# A nanobody against the helices and adjoining loop of a DUF86 protein

The surface covered by this nanobody consisted of a short loop and neighbouring helices, where acidic side chains lay among nonpolar ones. It belonged to a DUF86 domain-containing protein from Cyanophyceae. All structures and binding outcomes described here were computed predictions, and none was measured experimentally.

Target sequence: MNRDKSSLLDIFNAANRVLQFAKGMDKSVLATNEEKQSAILYQIIIIGEATKRLSPEFRSQYPEIPWKDIAGMRDILVHQYDKINATTLWDVVEKDIPELLELLNCLFPDFR

Starting nanobody sequence: EVQLVESGGGLVQAGGSLRLSCVASGIISSRRLGAWYRQPPGNERDWVATIGRRTILYADSVKGRFTVSRDNAKNTLYLQMNSLEPEDTATYYCWDLRTRIWGQGTLVTVSS

Modelled complex:
Amino acid sequence: MNRDKSSLLDIFNAANRVLQFAKGMDKSVLATNEEKQSAILYQIIIIGEATKRLSPEFRSQYPEIPWKDIAGMRDILVHQYDKINATTLWDVVEKDIPELLELLNCLFPDFR
Amino acid sequence: EVQLVESGGGLVQAGGSLRLSCVASGIISSRRLGAWYRQPPGNERDWVATIGRRTILYADSVKGRFTVSRDNAKNTLYLQMNSLEPEDTATYYCWDLRTRIWGQGTLVTVSS
Repeated sequence: MNRDKSSLLDIFNAANRVLQFAKGMDKSVLATNEEKQSAILYQIIIIGEATKRLSPEFRSQYPEIPWKDIAGMRDILVHQYDKINATTLWDVVEKDIPELLELLNCLFPDFR
Repeated sequence: EVQLVESGGGLVQAGGSLRLSCVASGIISSRRLGAWYRQPPGNERDWVATIGRRTILYADSVKGRFTVSRDNAKNTLYLQMNSLEPEDTATYYCWDLRTRIWGQGTLVTVSS
């Protein structure tokens, strides 16, 4: 498995873990559950790091994918002054992650 | 049914400007995410720009000349094209990230 394929698999697995960890939750429940917040944030960090490991050549083959948004999801959650915004975390869980999975499943159906 | 309709194409002199619109109908989400592509006569479809949730990316050939924006209230993506050159002559297509649908295209012709 080449490095780009391995990195894509890491993104898939981490994104699915975000959904699994958030299963059955709503915004208010997530906002008060620091264990789940930490677990989900860790997976979002994995997604960002794996995206950064994708080669420039690979990313240039799929320019319609907003790679900078994907790599930067962690940055909007963990600002330099270290406070996690629970609303932003919920938006990532509810919107960014399902969109990412749908896009990856459509464009890379055989990478699972 | 979801449809994308590009408009704003036409004939323009080199050095001129043109603004393309891509109106989406039937999309539930108000935030437009997508890309612009172009197909020069007799050539393959080339990527022009991607607008993600937080970032915008441009092909090197159009950086500094083209600007993508969106108007969420109108469900519309825009491509502002400045300093047009004859090699910008192409049919321009928008692509929607969420639905993965293409528009039918709008022709831009740049004359010397």

Residues were numbered sequentially along each chain, without an antibody numbering scheme. Initially, the nanobody's framework residues Y37 and W47 met the target loop at E64 and P63. In CDR2, R53 formed salt bridges with target D96 and E99, and R54 with D96. CDR3 lay along the helix bearing target E99, E102, L103 and C106.

Each candidate was made from, and compared with, the working design, meaning the best one up to that point. Substitutions always refer to the nanobody.

## CDR2 and CDR3 around the target loop

With G52D/R53L/L57W, predicted affinity fell sharply. No reliable pose emerged, so the new contacts were unknown. In CDR2, G52 had grazed target P66 and D69, R53 had paired with acids, and L57 had rested on K68. Adding a negative charge while removing a positive one plausibly suited this acidic surface poorly.

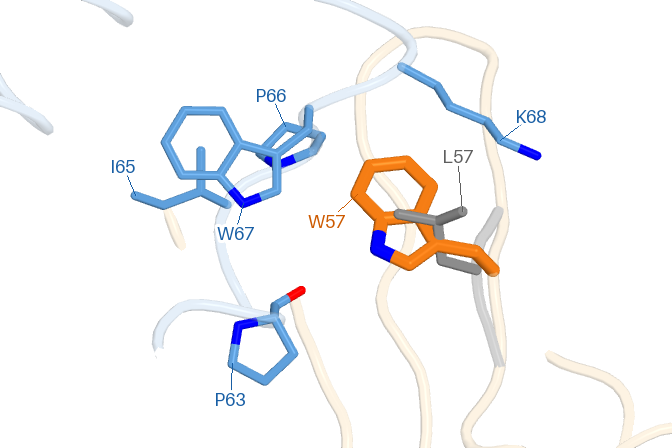
L57W laid onto the earlier pose near target P66, W67 and K68, with the old side chain gray, the new one orange and target residues blue. Here and below, any dashes link polar atoms that lie close in one sampled model; the discussion ignores those that don't recur across predictions.

R53Y/L57T/R100Y left predicted affinity about level and was not retained. Y53 exchanged the arginine's salt bridges for packing on target P66, D69 and D96, while the nanobody's R31 took up pairing with D96 and E99, perhaps compensating. T57 lost contact with K68. In CDR3, Y100 replaced a salt bridge to target E102 with hydrogen bonds to the backbone of E102 and L103.

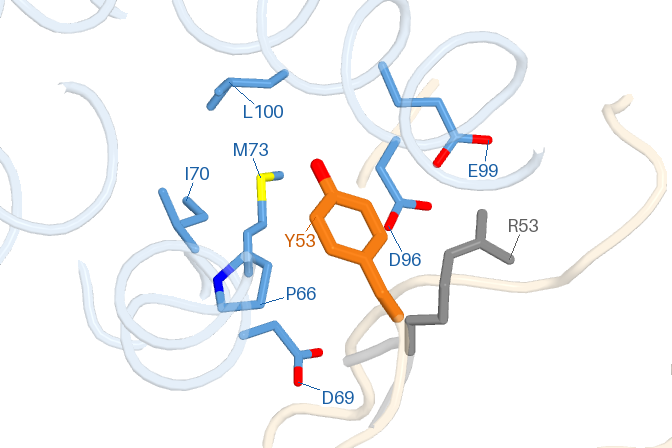
R53Y beside target P66, D69, D96 and E99.

T50F/L57N/L97I made the modelled interaction much weaker, and the nanobody could not be placed with confidence. T50 in CDR2 had hydrogen-bonded to the backbone of target P63, which phenylalanine's side chain cannot do. The packing of L57 on target K68, and of CDR3's L97 on P66 and L103, may also have suffered.

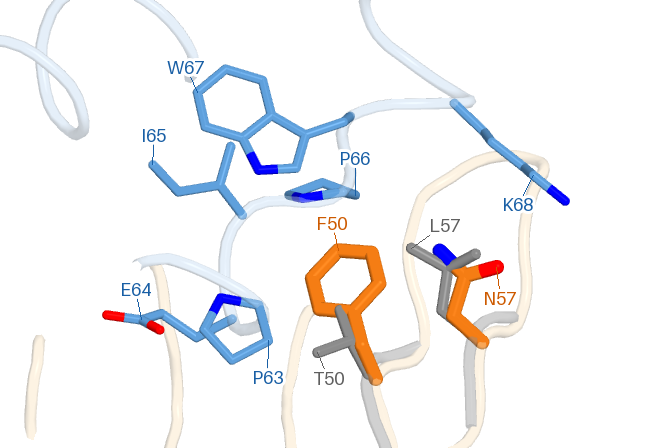
T50F/L57N laid onto the earlier pose near target P63, E64, P66 and K68.

The CDR3 pair W95E/R100I was predicted to bind far more weakly, again without a dependable pose. W95 had packed on target E64, where a glutamate might be repelled, and isoleucine could not reproduce the salt bridge from R100 to E102.

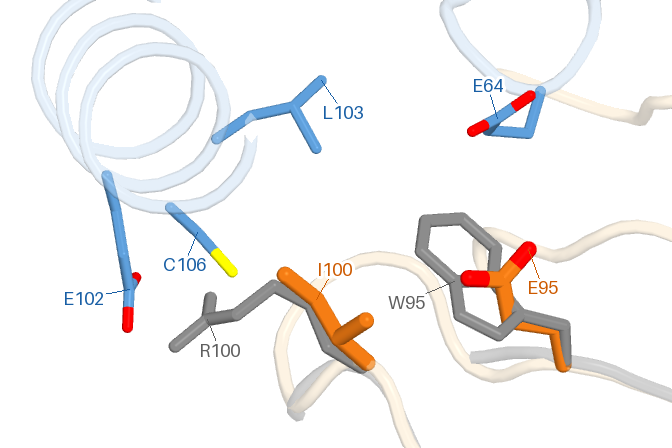
W95E/R100I laid onto the earlier pose near target E64, E102 and C106.

Predicted affinity rose with G52T/L57I/L97M, which became the working design. The pose shifted: position 57 moved from target K68 to E64 and P66, T52 grazed P66 and E99, and M97 kept only the packing on L103. The nanobody's T50 now bonded to the backbone of target E64, and its L33 reached E99. The new seating may have helped, but no single substitution could be credited.

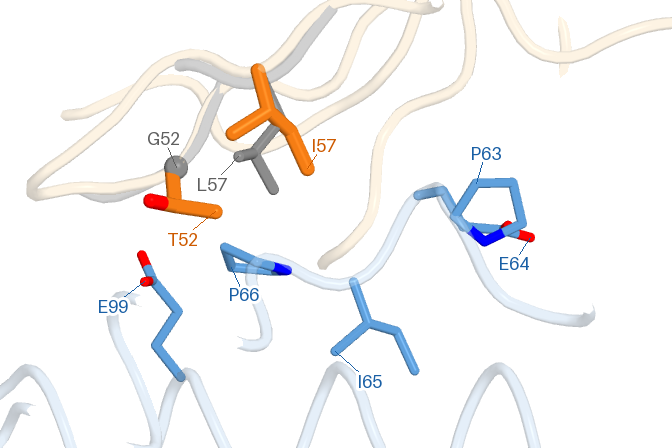
G52T/L57I near target E64, P66 and E99, with the old binder laid onto the new pose.

## Contacts with the loop and the acidic patch

T50S/R54T/R98K greatly weakened the modelled interaction. S50 preserved the backbone bond to target E64, and K98 in CDR3 preserved the salt bridge to E102. The clearest loss was at position 54, where arginine had packed on target I76 and paired with D96, whereas threonine scarcely reached D96. This suggested a need for a long, positive side chain.

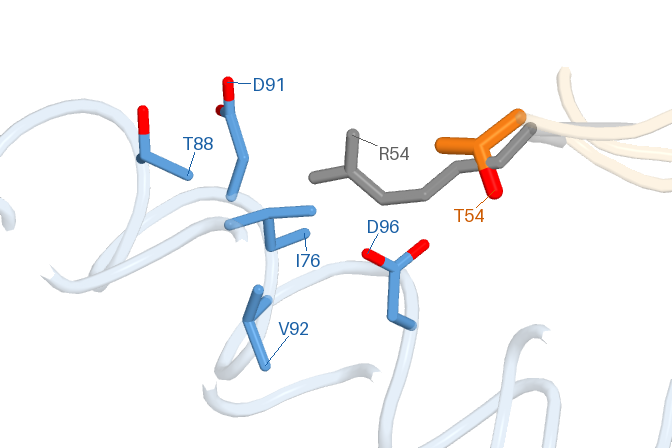
R54T near target I76, D91 and D96.

I57V alone lowered predicted affinity steeply. Valine, shorter by one carbon, still packed on target P66 but no longer on E64. In this pose, isoleucine's extra reach apparently mattered for covering the loop.

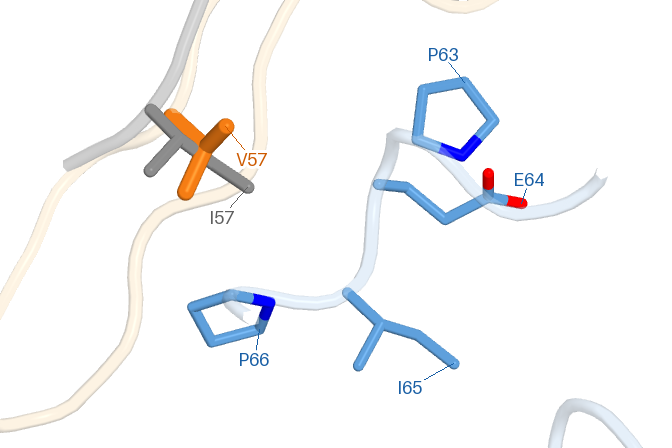
I57V beside target E64 and P66.

For L33P/T52I/R100M, predicted binding was much weaker and the pose uncertain. L33 in CDR1 had packed on target E99, T52 had only brushed P66 and E99, and R100 had touched C106. Proline may have distorted the nanobody's backbone, although the contacts could not establish a cause.

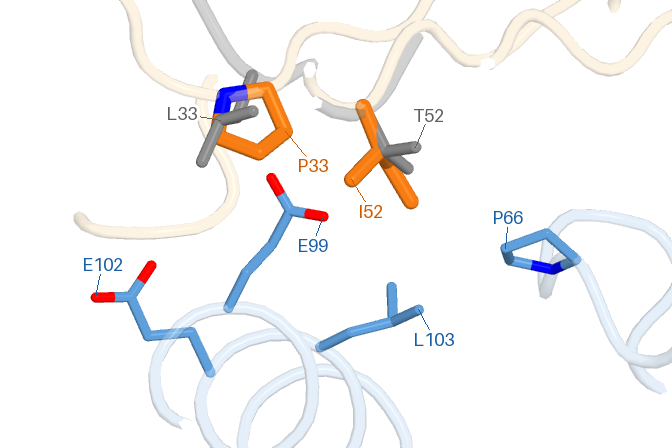
L33P/T52I laid onto the earlier pose near target P66, E99 and L103.

T50K/R54L/T55S caused a large fall in predicted affinity and yielded no trustworthy complex. The original residues had hydrogen-bonded to target E64, paired with D96 and hydrogen-bonded to D69, respectively. Leucine could not sustain the salt bridge, and lysine may have been too long to sit against the loop.

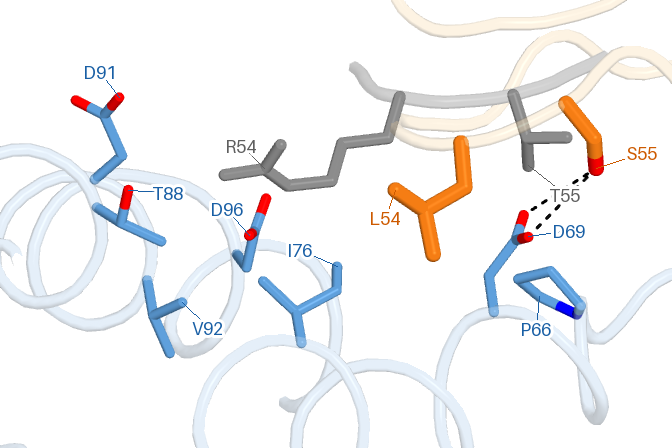
R54L/T55S near target D69, I76 and D96.

The modelled interaction also became far weaker with T52V/R53Y/R54Y, whose placement was unresolved. T52 had made little contact, but R53 had paired with target D91 and D96, and R54 with D96. Tyrosine at 53 had been tolerated in the earlier pose with R54 present, so losing both charges was a plausible explanation.

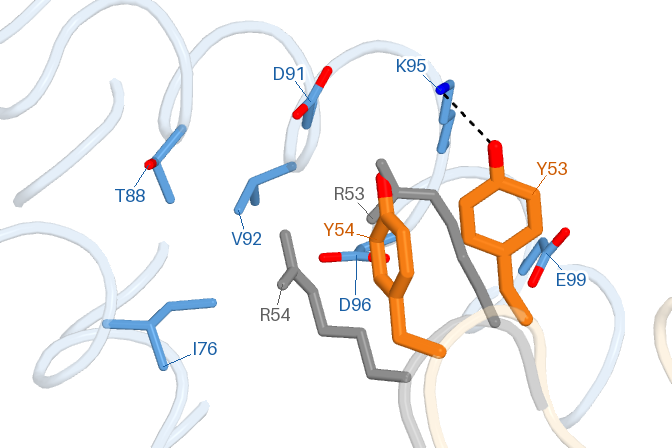
R53Y/R54Y facing target D91, K95, D96 and E99.

T50Y/R53K/R100Y was predicted to bind much more weakly, with no credible pose. Lysine preserved the charge that R53 had offered target D91 and D96, and tyrosine at 100, which faced C106, had been tolerated before. A bulky ring replacing T50 against the backbone of E64 was therefore one possible cause.

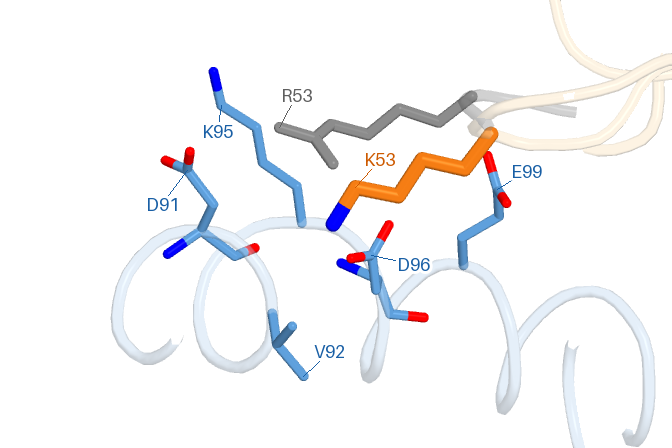
R53K laid onto the earlier pose near target D91, K95 and D96.

## The helical face around L103 and C106

W95M/M97L/R100Y strengthened the modelled interaction, and all three CDR3 substitutions were carried forward. M95 gave up the tryptophan's packing on target C106, but L97 touched E64 as well as L103, and Y100 hydrogen-bonded to E64 while still packing on C106. These additions may have outweighed the losses, which included the contact between nanobody I57 and target E64.

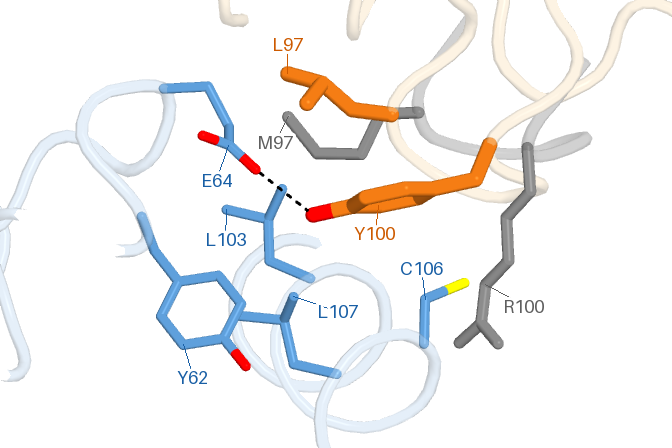
M97L/R100Y near target E64, L103 and C106, with the old binder laid onto the new pose.

Predicted affinity dropped markedly with I57T/Y100F. T57 lost the packing on target P66, while F100, lacking a hydroxyl, lost the bond to E64 but packed on C106 and L107. The effect at 57 echoed the valine result, although the two substitutions were not separated.

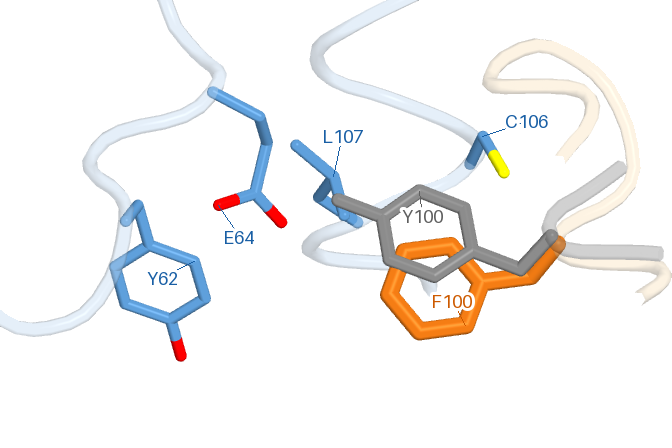
Y100F near target E64, C106 and L107.

The single substitution L97F was predicted to bind more tightly and entered the working design. Phenylalanine kept the contacts with target E64 and L103 and extended to C106 and L107, probably because its broad ring covered more of this nonpolar patch. Elsewhere, nanobody I57 regained target E64, while R54 lost a salt bridge to D91.

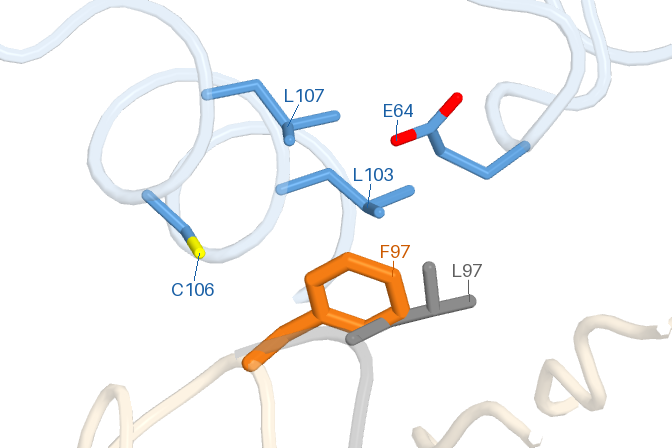
L97F against target E64, L103, C106 and L107.

## CDR1 and its neighbours around E99

R31K/R53V/I57A reduced predicted affinity substantially. Neither residue at position 31 in CDR1 touched the target consistently. V53 packed on target K95, D96 and E99 but forfeited the salt bridges to D91 and D96, and A57 no longer reached E64 or P66. Either loss could have contributed.

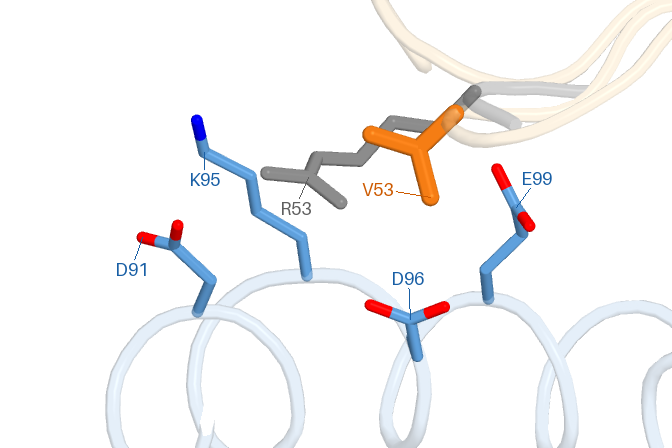
R53V beside target D91, K95, D96 and E99.

With L33F/Y100S, the modelled interaction grew stronger, and this candidate became the working design. F33 packed on target E99 and L103 just as leucine had. S100 only skimmed C106, giving up the tyrosine's packing and its bond to the backbone of N105. The gain may have been indirect, since nanobody R98 acquired a salt bridge to target E99 and Y37 packed on E64.

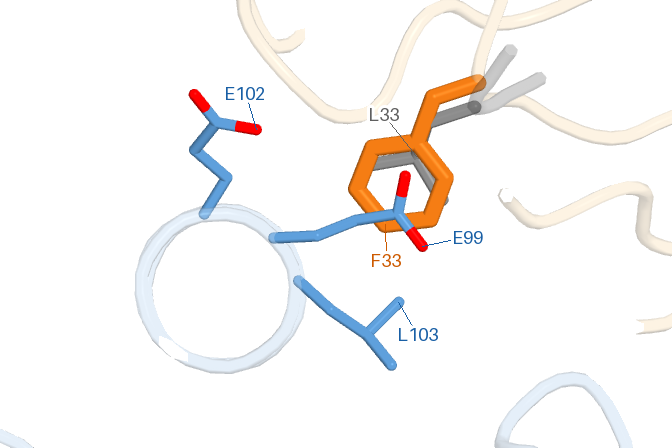
L33F near target E99, E102 and L103.

The reversion F33L made little difference to predicted affinity, and F33 was kept. Leucine packed on target E99 but no longer on L103. The ring thus appeared dispensable, pointing to Y100S as the likelier source of the preceding gain.

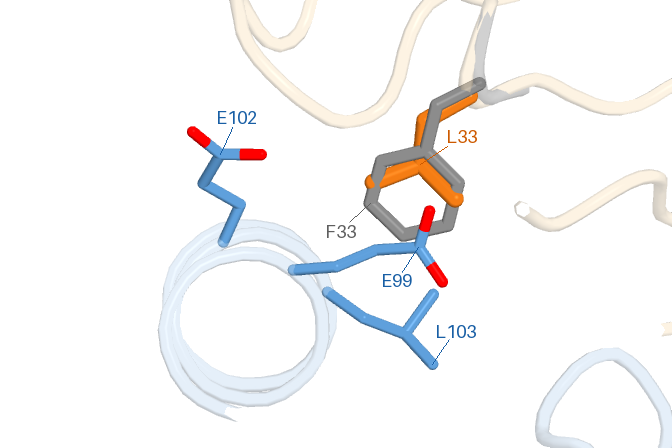
F33L near target E99, E102 and L103.

F33Y/F97M/S100H was predicted to bind far more weakly. Y33 traded packing on target L103 for a hydrogen bond to E102, and H100 bonded to the backbone of C106. However, M97 reached only L103, releasing C106 and L107, and nanobody R98 lost its salt bridge to E99. The new hydrogen bonds apparently did not offset these losses.

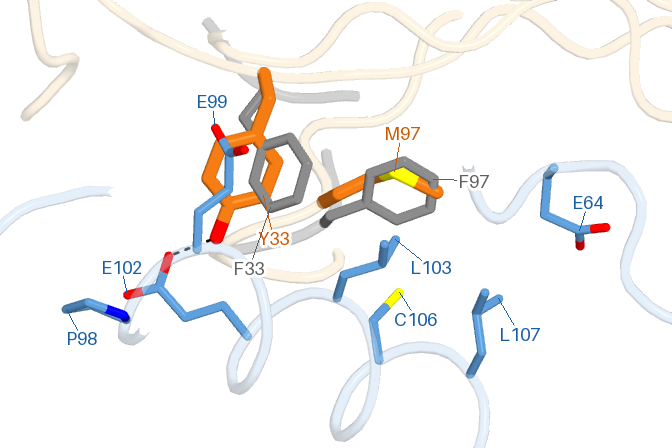
F33Y/F97M near target E99, E102, L103, C106 and L107.

Predicted affinity fell a long way with F33K/T52D/R54L, and no convincing pose was found. F33 had packed on target E99 and L103, T52 had lain near P66 and E99, and R54 had engaged I76 and D96. Placing aspartate near E99 while removing the arginine was probably electrostatically unfavorable.

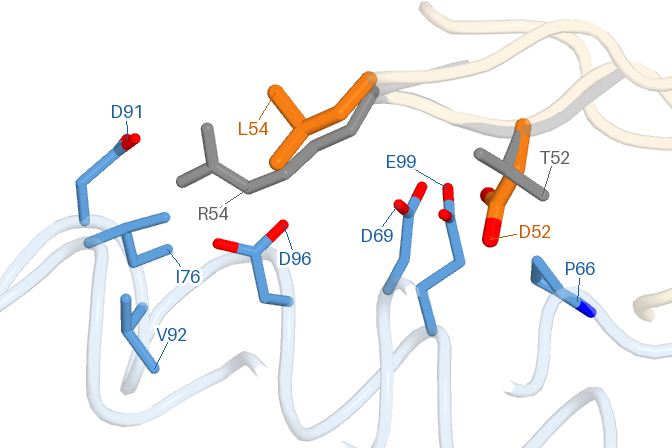
T52D/R54L laid onto the earlier pose near target P66, I76, D96 and E99.

## The interface as a whole

The best design overall was the L33F/Y100S candidate, which differed from the start by L33F/G52T/L57I/W95M/L97F/R100S. Its interface was modelled with confidence, and it was predicted to bind far more tightly than the starting nanobody.

Final nanobody sequence: EVQLVESGGGLVQAGGSLRLSCVASGIISSRRFGAWYRQPPGNERDWVATITRRTIIYADSVKGRFTVSRDNAKNTLYLQMNSLEPEDTATYYCMDFRTSIWGQGTLVTVSS

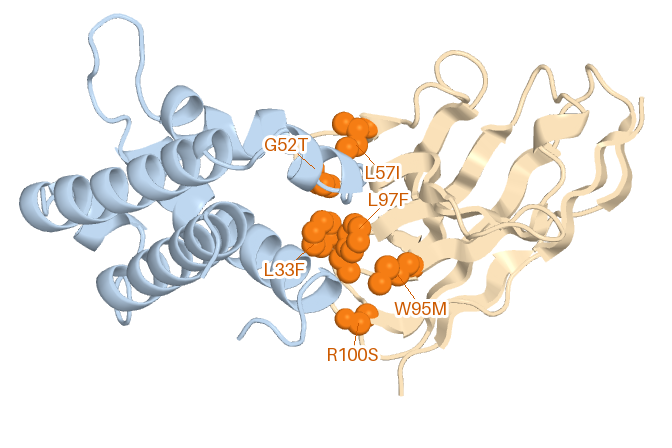
The final complex, with the target pale blue, the nanobody pale orange and side chains that differ from the start shown as orange spheres.

The predictions favored a close fit at three sites. At the target's P63–P66 loop, nanobody Y37 and W47 supplied aromatic packing, a small polar T50 bonded to the backbone, and I57 covered P66. At the acidic patch, R53 and R54 paired with target D96, and R98 with E99 and E102. On the nonpolar face, F97 spanned target L103, C106 and L107. The preferences for isoleucine over valine at 57 and phenylalanine over leucine at 97 were the firmest, because each was tested alone. Position 33 accepted leucine or phenylalanine, and serine sufficed at 100.

The predictions argued against shortening residue 57 in the final pose. More tentatively, since these substitutions came in groups, they disfavored bulky residues at 50, acids at 52 or 95, and removal of the long, positive side chain at 54.